User: The target is the pyocin activator protein PrtN from Pseudomonadota: MPRPARPASPAPDTPPSTTVTALLAQHGAAVVPLEAVRESLFAHLSRDVFKRRLLAGDFPLPVLRADDSQKAALGVHIDDLAAFIDARRAEAQKELAQIMR
The starting antibody Fv is: VH: EVQLQESGAELVRPGTSVKMSCKAAGYTFTDYLLGWVKQRPGHGLEWIGDIFPGYNIKNYNEKFKGKATLTADTSSSTAYMQLSSLTSEDSALYYCARLPYHSADKSAYWGQGTLVTVSA VL: DIVMTQSPASLSASVGETVTITCRASENVDDYLTWYQQKQGKSPQLLVYNADNLAEGVPSRFSGSGSGTQFSLKINSLQPEDFGSYYCQHSYRFPVTFGTGTKLEIK

A model of the two together, with the target as the first chain:
């Protein structure tokens, strides 16, 4: 059985990021269902709006299918969620630094 | 080097509680999940739950909800497990362990185990 | 819960033989499969992570394989220090569960 698609893993010697570990602790699984992602990070969007924008590529979050069948369960890998959160944190830190100048 | 040092053996009576400890050294305590595992002869290994001390997030195996309570003290890098309402089924060796939960985890670390004996 | 079933439950083998231990998951766990060795009176020690990667310091006579629901641990040319118990474990989702165990004894 082929492995599901996901982003390139970090080098084997790299410890998991704190964000990845927190997401695993929070969700209890390597792949998080779309509604759980929405509730956690996109609660301001309705289910339909979130799904439409996510599948349209409006967010840098790859969507995983459980298999190649028609409408398989959809989710997001915690590695991709962590990268998204960390990127948003980095932008917020830049903005804060400019304000405090 | 990573070390997990558990508290000593316990001989306790049914209906009481016991609290054991796991002191972590050699890594950043708040950055990793720390799990607890039960081992009895003939029953193999059972995951009780884990704690993520950095965010104080706890996960329990449903089988152990109400039995086990996990806490951590980040200032001393020490995790605790309390077992309540003890019965003979709770007599076991209890490990704390930093398990390989994530695909980038190349390592696992286990304490030496805390032996709990529940005897009337 | 994902049930992890190992076979055989026990086996006897001679030094120099090659043995294979299997682990079956009741549901897909991708490659989130770990193998441990536990010697009598000791804590478990990591052998294989991510189904087929040897942990640091593990001799190359050990190899892991499989993905999804079927996994194997192979030990080529058994040495005296290889006898003990072996466990698989998944970490695909909570609860984490361990295999039923395989005891490997000297014949």
Where does it sit on the target?

Reply: The structures and all binding outcomes here are computed predictions, not measurements. H: and L: mark the antibody's heavy and light chains, target residues have no prefix, and numbering runs sequentially along each chain.

The heavy chain covers the target helix bearing T21, A22, L24 and A25, while CDR-H3 also reaches I78 and D79. CDR-L3 forms backbone hydrogen bonds with the G28 to A30 loop. CDR-L1 hydrogen-bonds to H77 and forms salt bridges with R3 and R6.

User: In the first round, how does H:D31N alter recognition of the target?

Reply: Predicted recognition improves, and this variant becomes the parent, the design that further substitutions build on. The CDR-H1 aspartate only grazes T18 and T21, whereas asparagine settles against T18. A neutral amide is probably easier to bring against this uncharged patch.

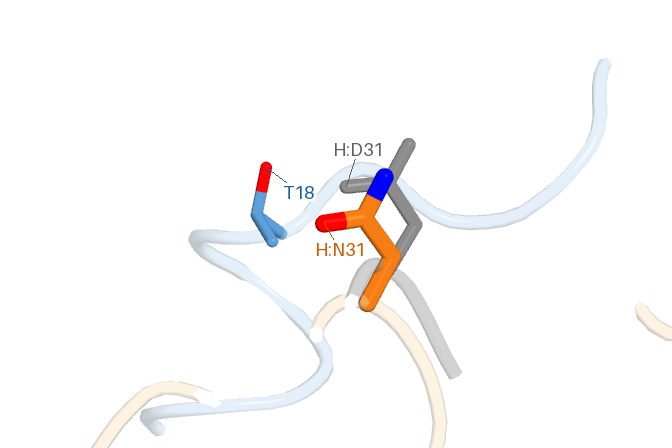
H:D31N beside T18, with the old side chain gray, the new one orange and the target blue. These views use one predicted model apiece and draw its polar contacts as dashes; some don't hold up in repeat predictions, and the text doesn't count them.

User: Say what L:L54I does to the interaction.

Reply: Nothing notable; the modelled interaction holds, and the parent stays. Neither isomer makes lasting contact with the target from this CDR-L2 position.

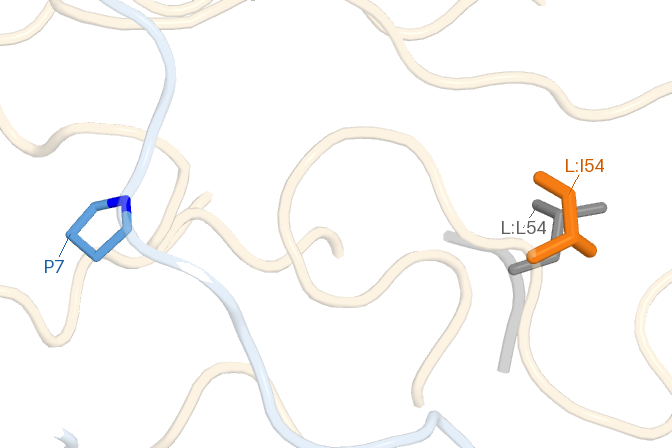
L:L54I, shown with target P7.

User: What's the binding outcome of L:F94Y?

Reply: A large predicted reduction. In CDR-L3, the phenylalanine rests on G28, and their backbones share a hydrogen bond. With tyrosine, the complex has no reliable predicted arrangement. The added hydroxyl may be hard to accommodate against this nonpolar surface.

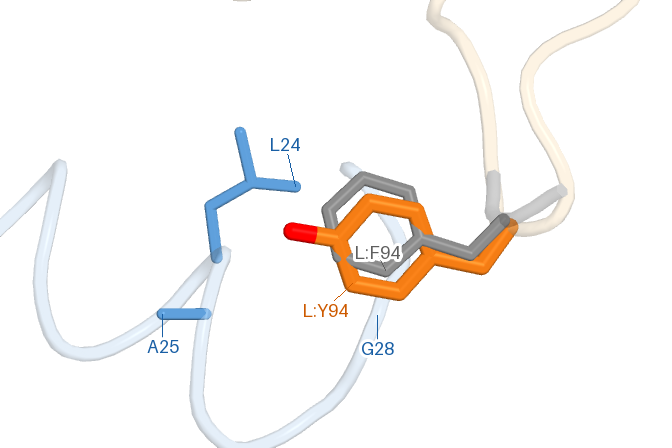
L:F94Y with target L24, A25 and G28.

User: How does L:R93N alter recognition?

Reply: Recognition is predicted to worsen. Both residues lie against A29 from CDR-L3, but the binder shifts. Arginine's length or charge may help position the loop, though the contacts don't show how.

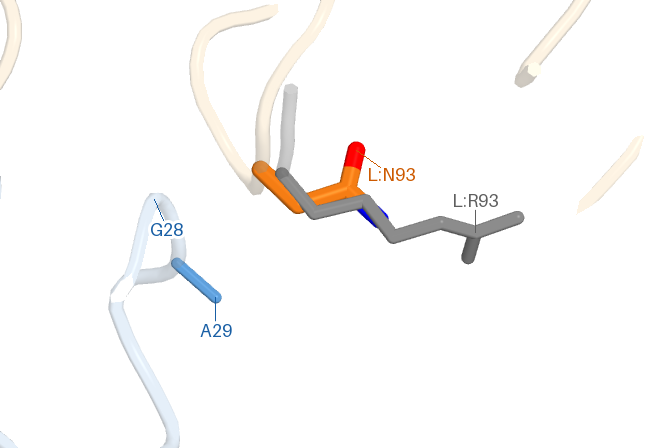
L:R93N with target G28 and A29.

User: What does L:E56D do to the interaction?

Reply: It holds about level in the prediction, so the parent is kept. Neither acid steadily engages the target from CDR-L2. The binder moves, and H:H102 and H:D105 lose contact with P16, which suggests those contacts contribute little.

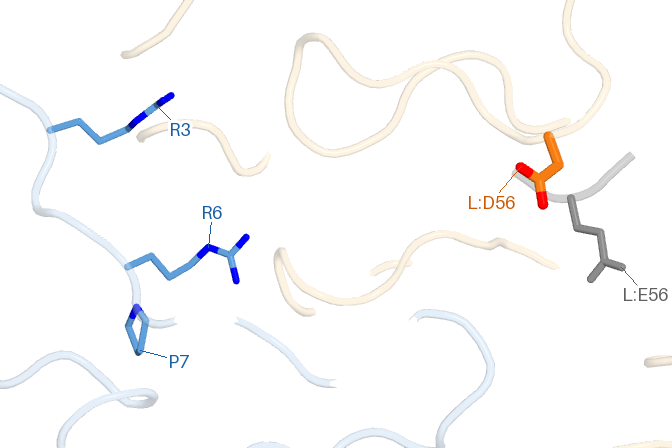
L:E56D with target R3, R6 and P7.

User: What's the outcome of L:Y32F?

Reply: A reduction in computed binding. The CDR-L1 tyrosine touches A30 and hydrogen-bonds to H77. Phenylalanine lies against both but cannot make that bond, and H:D105 also leaves P16. The missing hydroxyl is the likeliest cause.

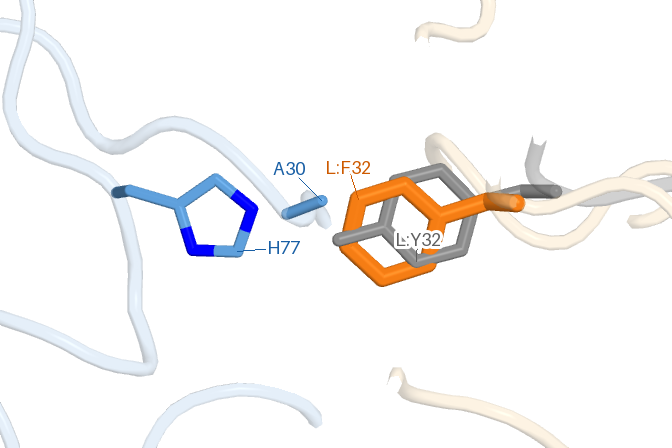
L:Y32F with target A30 and H77.

User: How does L:R93E change the way the binder recognises the target?

Reply: Predicted recognition worsens. Glutamate keeps the A29 contact, but the binder shifts, as it does with asparagine. Since neutral and acidic replacements both fall short, arginine seems to offer something beyond touching A29.

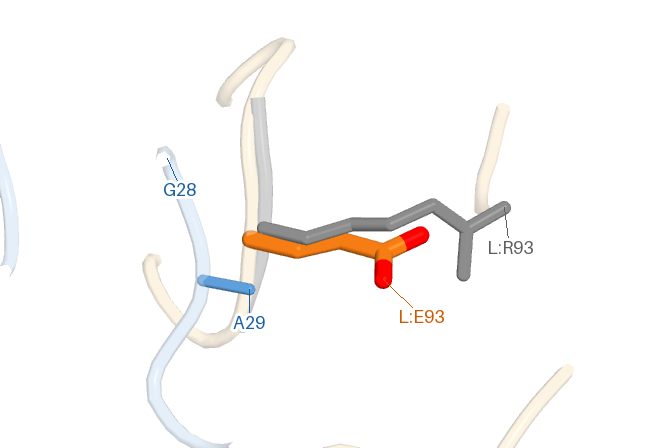
L:R93E with target G28 and A29.

User: Say what H:F52R does to the interaction.

Reply: It loosens the predicted interaction greatly. The CDR-H2 phenylalanine spreads across T21, A22 and A25, while the arginine variant cannot be placed with confidence. These small helix residues probably suit a broad nonpolar ring better than a flexible, charged chain.

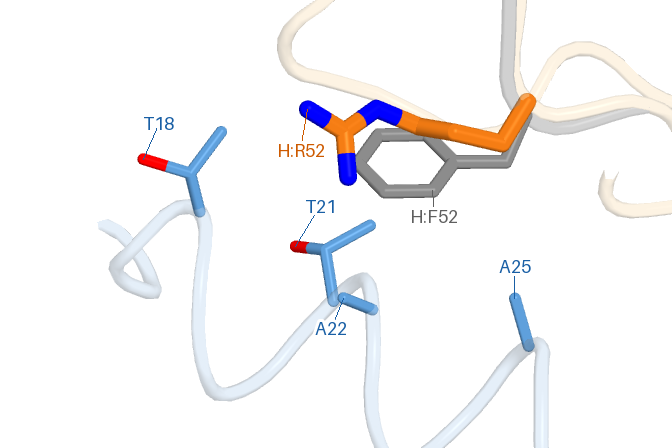
H:F52R laid onto the parent's pose, with target T18, T21, A22 and A25.

User: What's the binding outcome of L:E56A?

Reply: No meaningful shift is predicted, and the parent stands. This CDR-L2 position still has no stable target contact. Elsewhere, H:S103 gains a backbone hydrogen bond to S9 and H:A104 meets P10, without evident benefit.

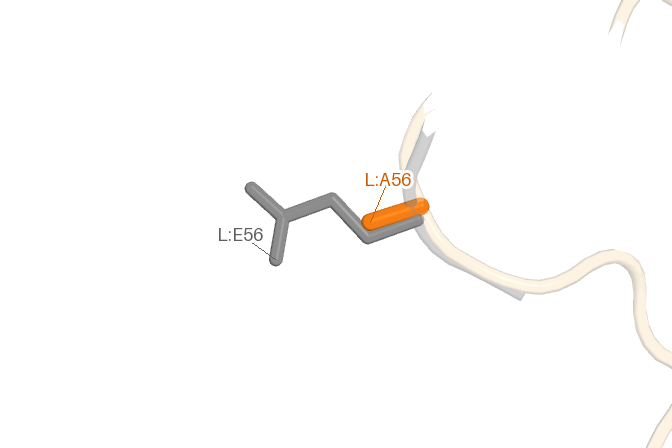
L:E56A, with the parent laid onto the new pose and no target residue near enough to draw.

User: How does H:L33F alter recognition?

Reply: Modelled recognition worsens sharply. The CDR-H1 leucine nestles against L24 and A25, and phenylalanine leaves no dependable binding arrangement. The space beside the helix may fit leucine too closely to admit a ring.

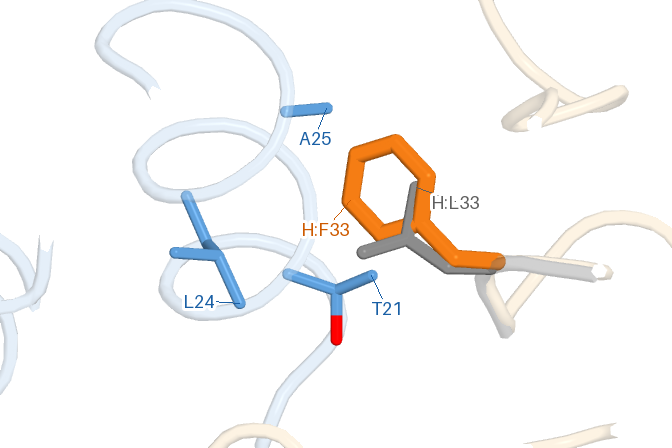
H:L33F laid onto the parent's pose, with target T21, L24 and A25.

User: And what does H:L33T do to the interaction?

Reply: It is expected to loosen it greatly. The binder's placement becomes uncertain here too. Shorter, more polar threonine probably cannot replace leucine against L24 and A25, so avoiding bulk is not enough.

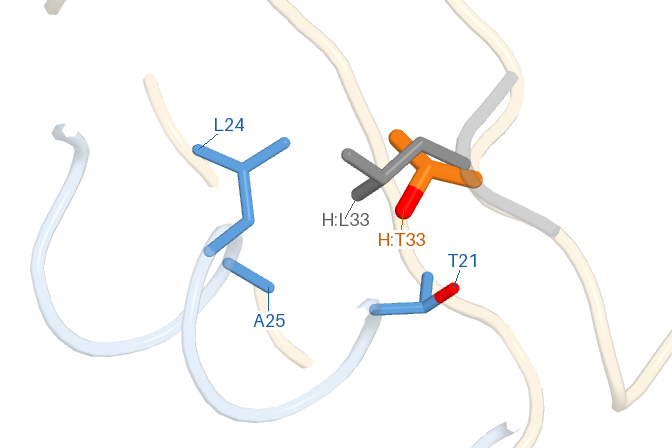
H:L33T laid onto the parent's pose, with target T21, L24 and A25.

User: What's the outcome of H:N59M?

Reply: A large reduction in predicted binding. This CDR-H2 asparagine hydrogen-bonds to the backbone of A25, near the helix's end. Methionine has no equivalent polar group and yields no convincing complex, suggesting that the bond helps anchor the binder.

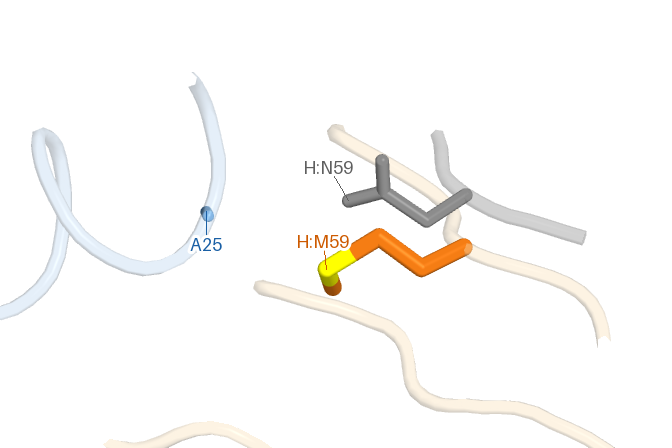
H:N59M with target A25.

User: How does H:H102T alter recognition?

Reply: Recognition improves in the prediction, making this the new parent. In CDR-H3, histidine contacts P16, V20 and I78 and hydrogen-bonds to D79. Threonine instead sits against V20 and L24, the binder shifts, and H:S103 takes over bonding to D79. Meanwhile H:L33 loses L24 and H:D105 loses P16. The smaller, methyl-bearing side chain may fit the hydrophobic helix face better while its neighbour satisfies the acid.

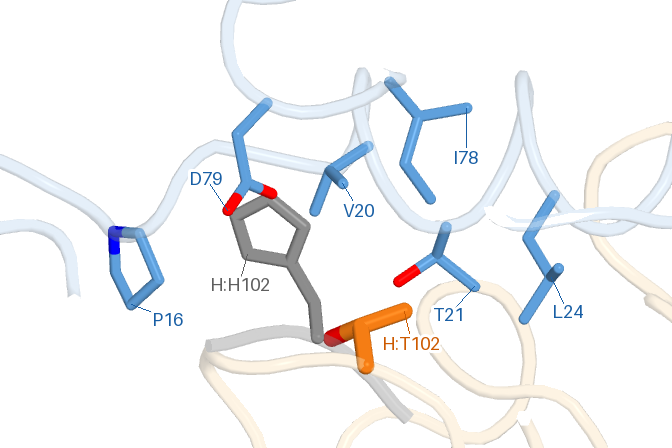
H:H102T with target P16, V20, T21, L24, I78 and D79.

User: Say what H:S103R does to the interaction.

Reply: It tightens the modelled interaction and is carried into the parent. The CDR-H3 serine's hydrogen bond to D79 becomes a salt bridge. Arginine can donate hydrogen bonds while also complementing the negative charge, which plausibly explains the gain.

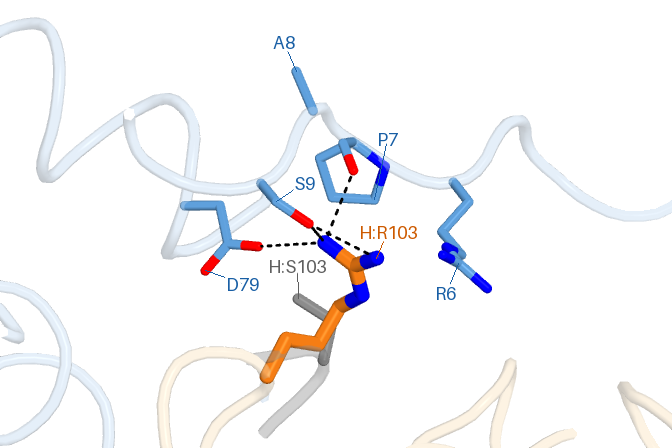
H:S103R with target D79 and R6 to S9.

User: What's the binding outcome of H:F52I?

Reply: A large computed reduction. Isoleucine keeps T21 but loses the ring's contacts with A22 and A25. Hydrophobicity alone appears insufficient at this CDR-H2 position, where the ring's breadth probably matters.

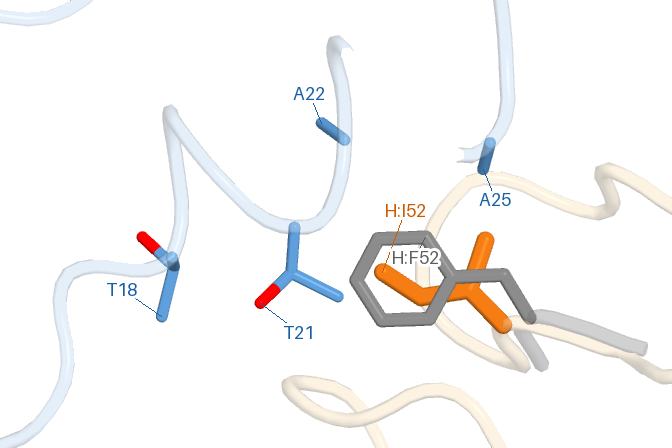
H:F52I with target T18, T21, A22 and A25.

User: How does H:Y101F alter recognition?

Reply: Predicted recognition worsens. Either ring meets L24 from CDR-H3. However, H:T102 loses L24 as H:L33 regains it, and L:Y32 no longer rests against H77. The hydroxyl has no evident target partner, so its effect may be indirect.

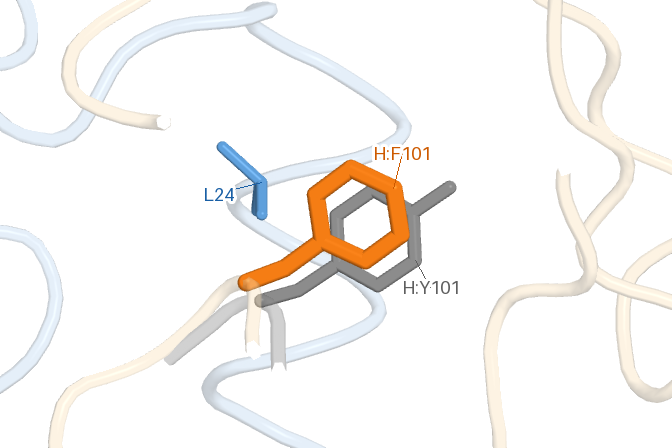
H:Y101F with target L24.

User: Say what H:L33E does to the interaction.

Reply: It loosens the predicted interaction severely. In this parent, the CDR-H1 leucine lies against T21 and A25, and glutamate gives no trustworthy placement. Burying a charge there is probably costly, consistent with a need for a closely fitting nonpolar residue.

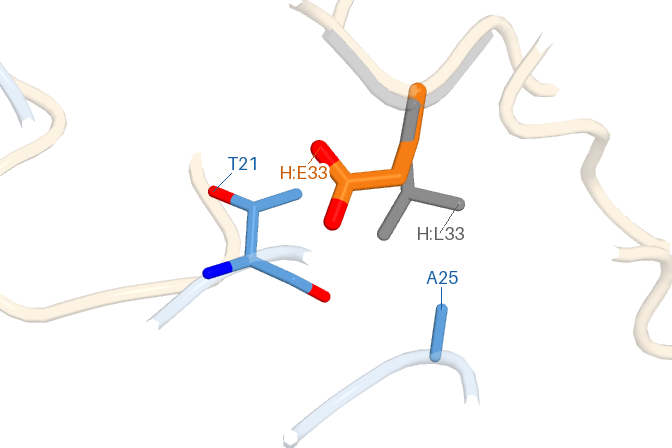
H:L33E laid onto the parent's pose, with target T21 and A25.

User: Which design is best overall?

Reply: The one carrying H:D31N/H:H102T/H:S103R, which has a confidently modelled interface and is predicted to bind far better than the start.

Its sequence is: VH: EVQLQESGAELVRPGTSVKMSCKAAGYTFTNYLLGWVKQRPGHGLEWIGDIFPGYNIKNYNEKFKGKATLTADTSSSTAYMQLSSLTSEDSALYYCARLPYTRADKSAYWGQGTLVTVSA VL: DIVMTQSPASLSASVGETVTITCRASENVDDYLTWYQQKQGKSPQLLVYNADNLAEGVPSRFSGSGSGTQFSLKINSLQPEDFGSYYCQHSYRFPVTFGTGTKLEIK

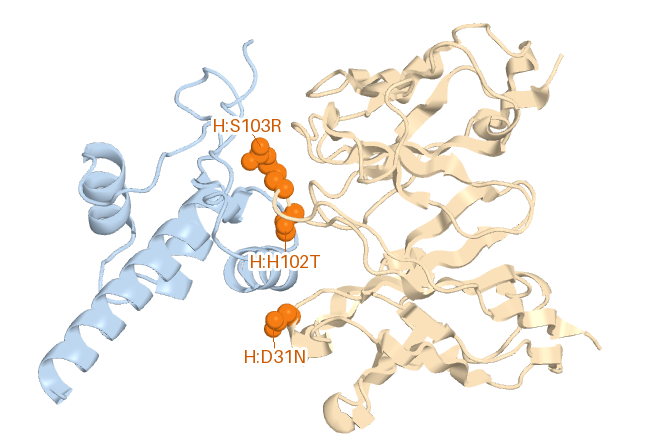
The whole final complex, with the target pale blue, the binder pale orange and the H:D31N/H:H102T/H:S103R side chains as orange spheres.

User: What does this target want from a binder?

Reply: The predictions favor closely fitted cover for the helix from T18 to A25: a neutral amide at H:31, leucine at H:33, a phenyl ring at H:52, tyrosine at H:101 and compact threonine at H:102. Around it, they favor specific polar partners, namely H:N59 for the A25 backbone, H:R103 for D79 and L:Y32 for H77. Along the G28 to A30 loop, they favor keeping the backbone pairing of L:Y92 and L:F94, with arginine at L:93.

They argue most strongly against changing size or polarity at H:33, giving up the ring at H:52 or the amide at H:59, and adding a hydroxyl at L:94. Removing the hydroxyl of L:Y32 or H:Y101, or replacing L:R93, also carries a predicted cost, while the substitutions at L:54 and L:56, which lack steady target contacts, make little difference.